The target is a CARDB domain-containing protein, with this sequence: MSKVLFIDTKTELTLAPGATVHGWWNNASPFNAVWDAQAVPFATGSTATGFNQDTSLEVTRVWRHYTVTEVKPFPQSQTVDTKDETEIHYEVKNIGNSVAKFHVVLSAIYE

The starting design is an antibody Fv, with these heavy and light chains: VH: QVELVQSGAEVKKPGESLKISCKGSGYTFTDYQIGWVRQAPGKGLEWMGIIFPDNSYTRYSPSFQGQVTISADKSISTAYLQWSSLKASDTAMYYCARGPQFHNLTKFQYWGQGTLVTVSS VL: DIALTQPASVSGSPGQSITISCTGTSSDIREDYPVSWYQQHPGKAPKLMIYEDSLRPSGVSNRFSGSKSGNTASLTISGLQAEDEADYYCSSEAIYPPRMVFGGGTKLTVL

Backbone model:
Amino acid sequence: MSKVLFIDTKTELTLAPGATVHGWWNNASPFNAVWDAQAVPFATGSTATGFNQDTSLEVTRVWRHYTVTEVKPFPQSQTVDTKDETEIHYEVKNIGNSVAKFHVVLSAIYE
Amino acid sequence: QVELVQSGAEVKKPGESLKISCKGSGYTFTDYQIGWVRQAPGKGLEWMGIIFPDNSYTRYSPSFQGQVTISADKSISTAYLQWSSLKASDTAMYYCARGPQFHNLTKFQYWGQGTLVTVSS
Amino acid sequence: DIALTQPASVSGSPGQSITISCTGTSSDIREDYPVSWYQQHPGKAPKLMIYEDSLRPSGVSNRFSGSKSGNTASLTISGLQAEDEADYYCSSEAIYPPRMVFGGGTKLTVL
């Protein structure tokens, strides 16, 4: 049965029309998950004052940055260890005509 | 009310160790990254790296990887920058700054007052 | 390691407008990534003046404006005042690996 992980970055972002922001989630686990990112618009205060219904946020790229590095556990070692580094990266572009306020939510689907 | 307060100025000799601190208040410490920035006397700003205090994940500038250690103690809302063996070239002002977690590396709105580190024989 | 080129100095008279440029000079600096601007008075911490190319944090005068065209961002200060005399740094993100980069700085002199 597939499992789902949600990660809310919780940070309010403000993005002008036509601008792009890059972000990432470090130490991505599980390794074999399918990752996605969504920009979730929100209003501040008790109303959506200052938001235009034409606000449009596009996640333009999602990619995995993955590096495998061989290291010796000590200088004269006859063996090498591996070091894995995995991050999930995303870009969000404001393709609307108003300043957008939003946060990013990541999801992973895995076994 | 967001405030970052750094430890006081340090005068050290080459080869000595040092750990300087940055205490955050007025916000939830574990929700934001803390970055460290160096400024040598009369020089520009250099980004050294960041830490996310919630899980102690770090990312260093290649120029500083292996040269310093960035750490945090979230129970006291404090980030640290430390050297195991200081060099004269480590003489600089060191700032901590708070930025958003996981994105927009260039938006550091809140800064500490700076810690002057002087390393001389 | 400097991939953002700024003029070393600019000058202007009180009441005039001046513009400080910031040009990405490396393929590691993406034109669509946001630029921030910092003001630093002698002996003081940097202050964020502009983020996301053109947005001002609360408390920053509207005399400060940012723009970007291609690989060049610009900070414009209108109605120049004596207290604007400071060093100004642009900043952007380099992606390989992800890191913050500052420009070399521009000393603004008010004559």

The site lies mostly on the target's strands, around H22, W24 and the acidic E87 and E91. Residues are numbered sequentially along each chain, not by an antibody scheme. In CDR-H3, heavy-chain F102 and N104 form backbone hydrogen bonds with target W24 and H22. Heavy-chain R59 makes a salt bridge with target E87, while light-chain R30 and Y33 engage target E91. All structures and effects on binding described here are computed predictions rather than measurements.

The first variant pairs heavy-chain N104T with light-chain D53F and is predicted to bind more tightly than the start. The phenylalanine rests against target A19, where the aspartate had no steady contact. The threonine gives up the backbone bond to target H22 and only grazes the surface, while light-chain D32 gains bonds to target T20 and K93. The light-chain gains may outweigh that loss. This becomes the working design.

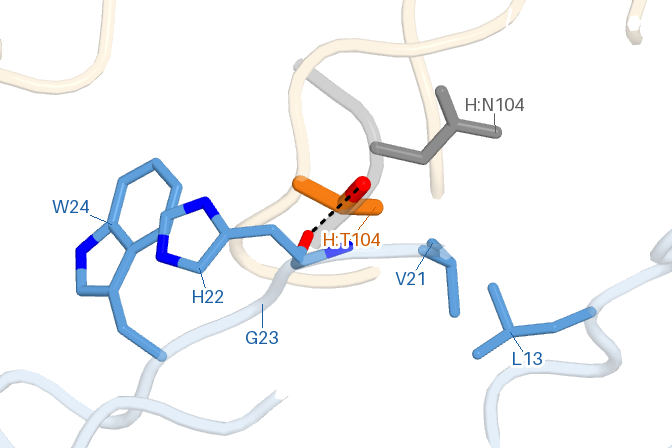
Heavy-chain N104T, with the old side chain in gray, the new one in orange, and target L13, V21, H22, G23 and W24 in blue. Dashes in these pictures mark polar contacts in a single prediction; the text counts only contacts that most of the models share.

With heavy-chain T104D and light-chain F53W, computed binding goes down, so the working design stays. No reliable pose emerges to explain the drop. Aspartate may be costly to bury near the nonpolar target L13 and V21, or tryptophan may fit poorly against target A19.

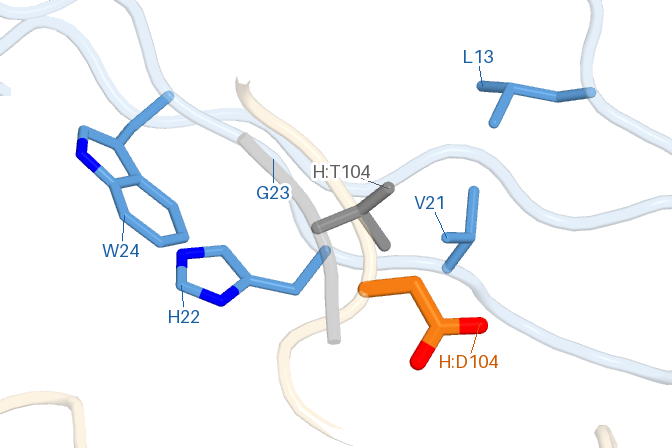
Heavy-chain T104D beside target L13, V21, H22 and W24.

Heavy-chain R59M with light-chain D32N is predicted to diminish binding and is dropped. Methionine still lies against target W24 but cannot form the salt bridge to E87. Asparagine keeps the backbone bond to target T20 but loses the other T20 contacts and the salt bridge to K93. Both replacements roughly preserve shape, which suggests that charge matters at one or both sites.

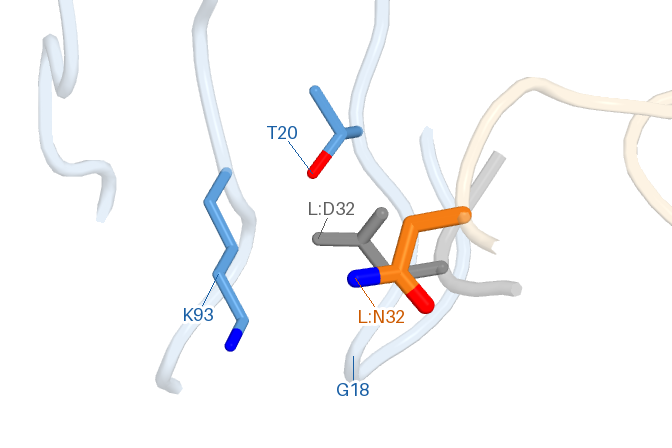
Light-chain D32N near target G18, T20 and K93.

Combining heavy-chain T104D with light-chain P98R sends computed binding sharply down, and neither is kept. The proline had rested on target H22, but the new side chains cannot be placed with confidence. A second loss involving T104D casts suspicion on that aspartate without isolating it.

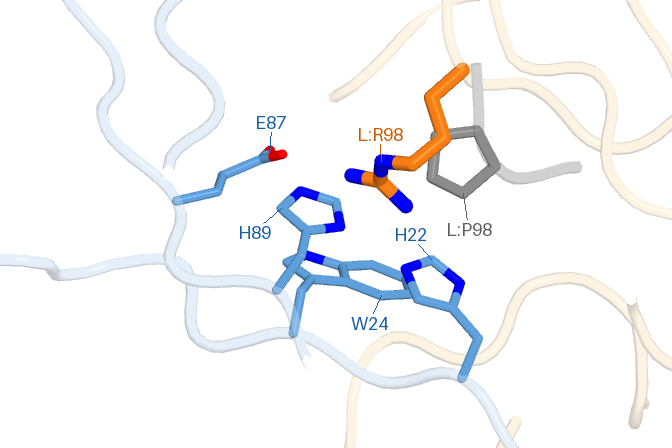
Light-chain P98R with target H22, W24, E87 and H89.

The variant carrying light-chain D32H and L55P is predicted to bind more weakly and is set aside. Histidine merely brushes target T20, losing the hydrogen bonds there and the salt bridge to K93. Proline touches target T14 where leucine touched V99. Neighboring light-chain residues pick up contacts, apparently too little to replace those of the aspartate.

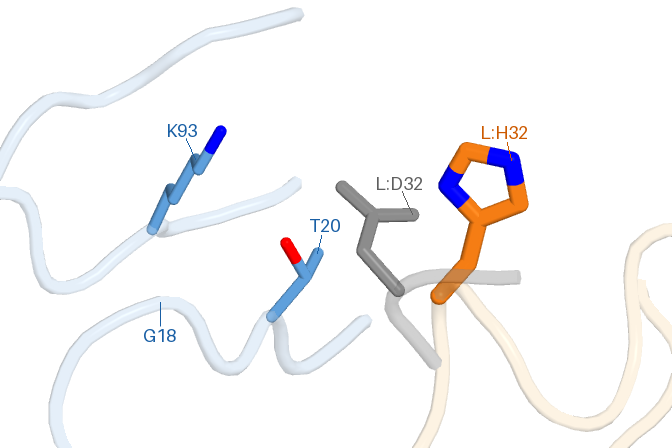
Light-chain D32H beside target G18, T20 and K93.

Heavy-chain Q101P and F102N leave computed binding about the same and are not adopted. Proline preserves the contact with target T11. Asparagine gives up the ring's packing against target T9, W25 and Y90, but reaches L13 and hydrogen-bonds to the E12 backbone. The exchange of nonpolar for polar contact seems roughly even.

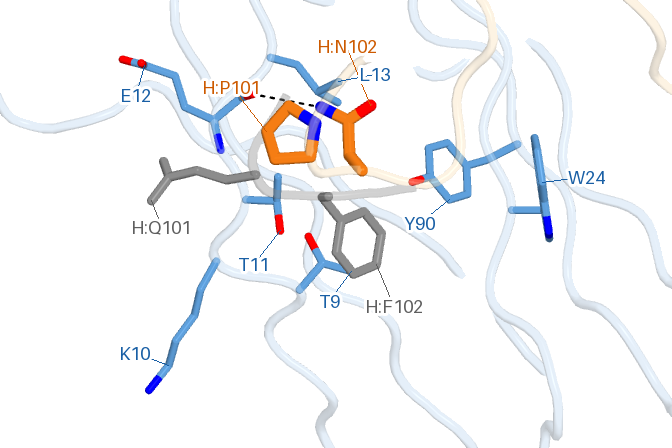
Heavy-chain Q101P and F102N among target T9, T11, E12, L13 and Y90.

Heavy-chain Y57L plus light-chain R30G is predicted to diminish binding greatly and is discarded. The pose is too uncertain to read, but leucine cannot make the tyrosine's side-chain hydrogen bonds near target W24 and E87, and glycine cannot make the arginine's salt bridge to target E91. Losing polar contacts on both chains at once may be the cause.

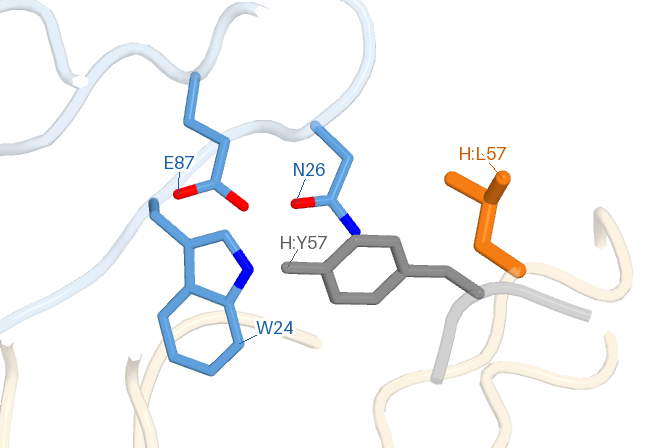
Heavy-chain Y57L near target W24, N26 and E87.

When heavy-chain Y57N is paired with light-chain L55P, computed binding goes down and the working design stands. Asparagine retains contact with target N26 but not W24 or E87, and proline finds no steady partner. The bonds from heavy-chain H103 to target W24 and from light-chain D32 to target K93 also disappear, so the cost may be spread across the interface.

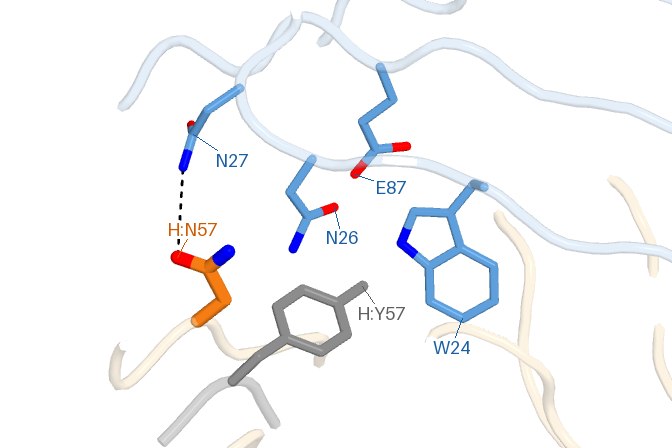
Heavy-chain Y57N with target W24, N26, N27 and E87.

A variant with heavy-chain R59E and light-chain L55R is predicted to bind more weakly and is not carried forward. With no dependable pose, the explanation is an inference from chemistry. Glutamate would repel target E87, which the original arginine attracted, and the light-chain mutation puts a charge where leucine met the nonpolar target V99.

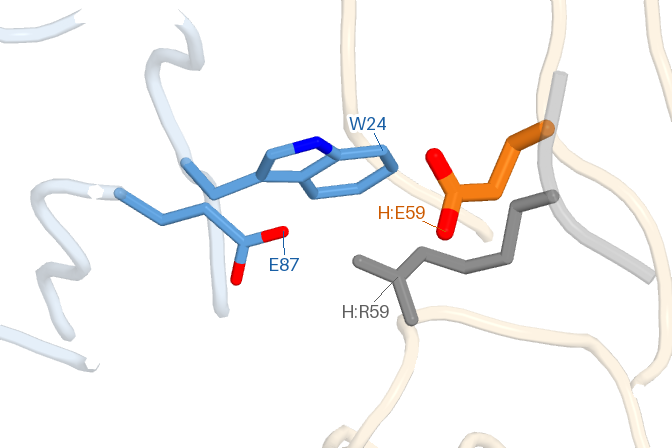
Heavy-chain R59E beside target W24 and E87.

With heavy-chain Y57Q and light-chain D32V, computed binding falls steeply, and the pair is dropped. The new contacts are uncertain. Valine has neither the charge to pair with target K93 nor a polar side chain for T20, and glutamine lacks the ring that lay against target W24, so either mutation could contribute.

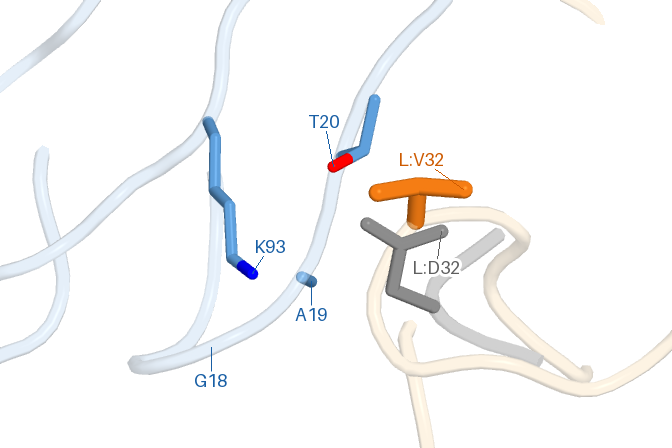
Light-chain D32V, laid onto the earlier design's pose, with target G18, A19, T20 and K93.

Heavy-chain F52I and F102N together are predicted to boost binding. Isoleucine reaches target W24, whereas the phenylalanine it replaces had no steady contact. The asparagine now hydrogen-bonds to the target's W24 backbone and to N26, and heavy-chain H103 gains contacts with target L13, G23 and Y90. F102N sat differently alongside Q101P, which suggests that its effect depends on the residues around it. Both mutations enter the working design.

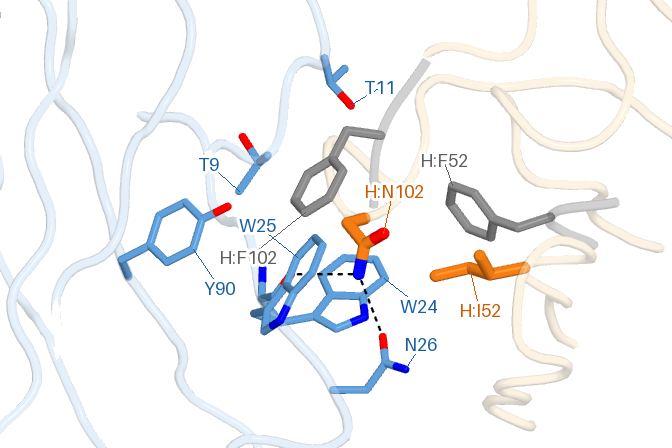
Heavy-chain F52I and F102N among target T9, T11, W24, W25, N26 and Y90.

Light-chain R30W and Y33D lower computed binding and are left behind. Tryptophan replaces a like-charge encounter with target R61 by packing, but forfeits the salt bridge to E91. Aspartate loses the tyrosine's contacts with target T20, H22 and E91 and brings a negative charge close to that glutamate. Target E91 thus trades favorable partners for a repulsive one, a likely reason for the drop.

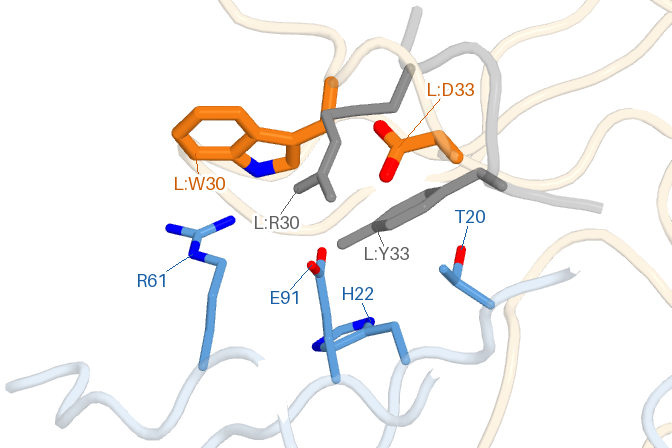
Light-chain R30W and Y33D near target T20, H22, R61 and E91.

The heavy-chain Y57S and R59F variant is predicted to bind far more weakly and is rejected. Both positions lose their hold on target W24 and E87, leaving phenylalanine against N26 and serine scarcely reaching it. Light-chain contacts also shift away from target A19 and T20 toward W63 and H65, suggesting that the whole Fv settles differently.

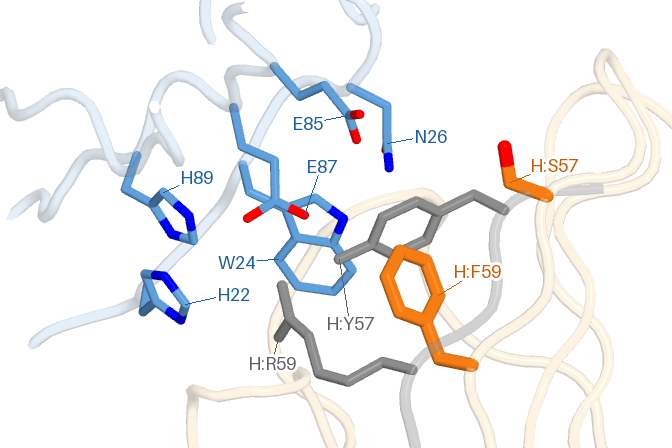
Heavy-chain Y57S and R59F with target W24, N26, E87 and neighboring residues.

Heavy-chain L105I with light-chain P98R is predicted to diminish binding, so neither is retained. The arginine gives up the proline's contact with target H22 for packing on W24 and a salt bridge to E87. Meanwhile, isoleucine hardly reaches target W24, and heavy-chain R59 loses its packing there. The added salt bridge seems not to repay the disturbed fit.

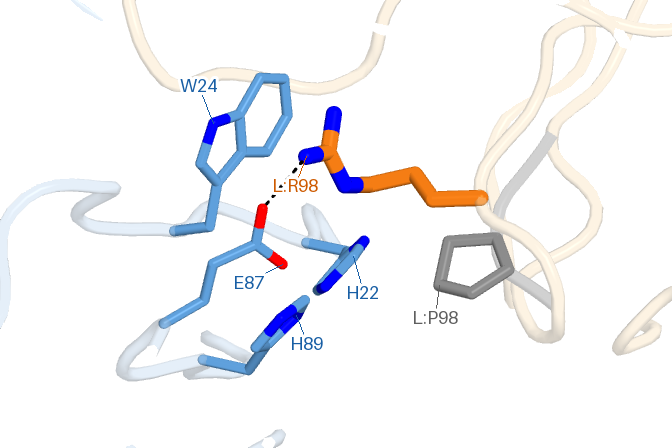
Light-chain P98R beside target H22, W24, E87 and H89.

After heavy-chain I52T and light-chain P98D, computed binding is essentially unchanged, and the working design stays. Threonine loses the contact with target W24, while aspartate sits against target H22 as proline did. Unless the two effects cancel, the isoleucine's packing contributes little by itself.

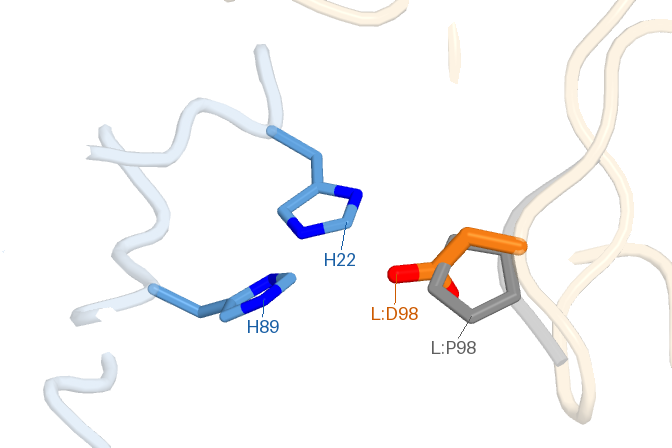
Light-chain P98D near target H22 and H89.

With heavy-chain Y57N and K107H, computed binding goes up, and both join the working design. Asparagine gives up target W24 and E87 but hydrogen-bonds to N26. Heavy-chain position 107 has no steady target contact before or after, yet its loop's contacts change: heavy-chain Q101 engages target T11, E12 and L13, while heavy-chain N102 loses its bonds to the target's W24 backbone. Y57N was earlier part of a losing pair, so the difference may lie in its partner mutation or the changed background. The contacts do not settle which.

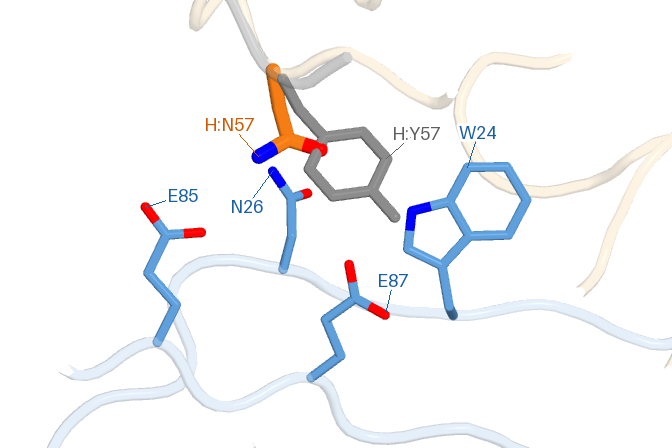
Heavy-chain Y57N with target W24, N26, E85 and E87.

This working design is the best overall, carrying heavy-chain F52I, Y57N, F102N, N104T and K107H and light-chain D53F. It is predicted to bind far more tightly than the start, with moderate confidence in the modelled interface.

Its sequence is: VH: QVELVQSGAEVKKPGESLKISCKGSGYTFTDYQIGWVRQAPGKGLEWMGIIIPDNSNTRYSPSFQGQVTISADKSISTAYLQWSSLKASDTAMYYCARGPQNHTLTHFQYWGQGTLVTVSS VL: DIALTQPASVSGSPGQSITISCTGTSSDIREDYPVSWYQQHPGKAPKLMIYEFSLRPSGVSNRFSGSKSGNTASLTISGLQAEDEADYYCSSEAIYPPRMVFGGGTKLTVL

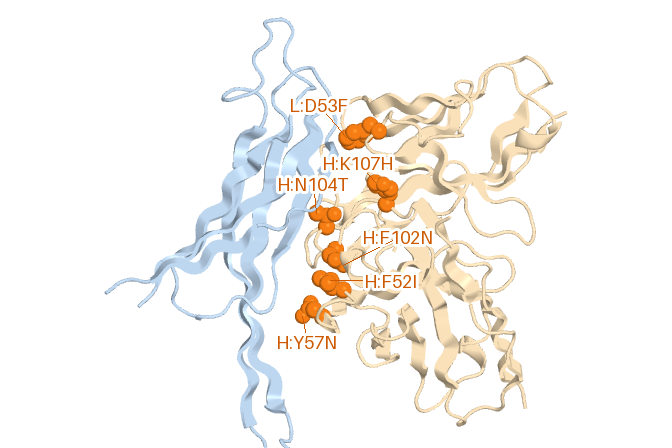
The whole final complex, with the target in pale blue, the binder in pale orange and the side chains that differ from the start as orange spheres.

The predictions favor a binder that covers target H22 and W24 and complements the charges around them, although mutations made in pairs leave each position's role an inference. On the heavy chain, that means leucine at 105 against target W24 and arginine at 59 reaching both W24 and E87. Heavy-chain Q101 and H103 supply hydrogen bonds to the target's backbone, and a small, uncharged threonine at heavy-chain 104 fits against target V21. Asparagine can serve at heavy-chain 57 and 102, depending on the accompanying mutations.

On the light chain, the predictions favor aspartate at 32 for target T20 and K93, tyrosine at 33 for target H22 and E91, and nonpolar side chains at 53 and 55, here phenylalanine and leucine, for target A19 and V99. They disfavor variants that remove the charge from heavy-chain 59 or light-chain 32, put an acid at heavy-chain 104 or light-chain 33, or introduce proline at light-chain 55 or arginine at light-chain 98.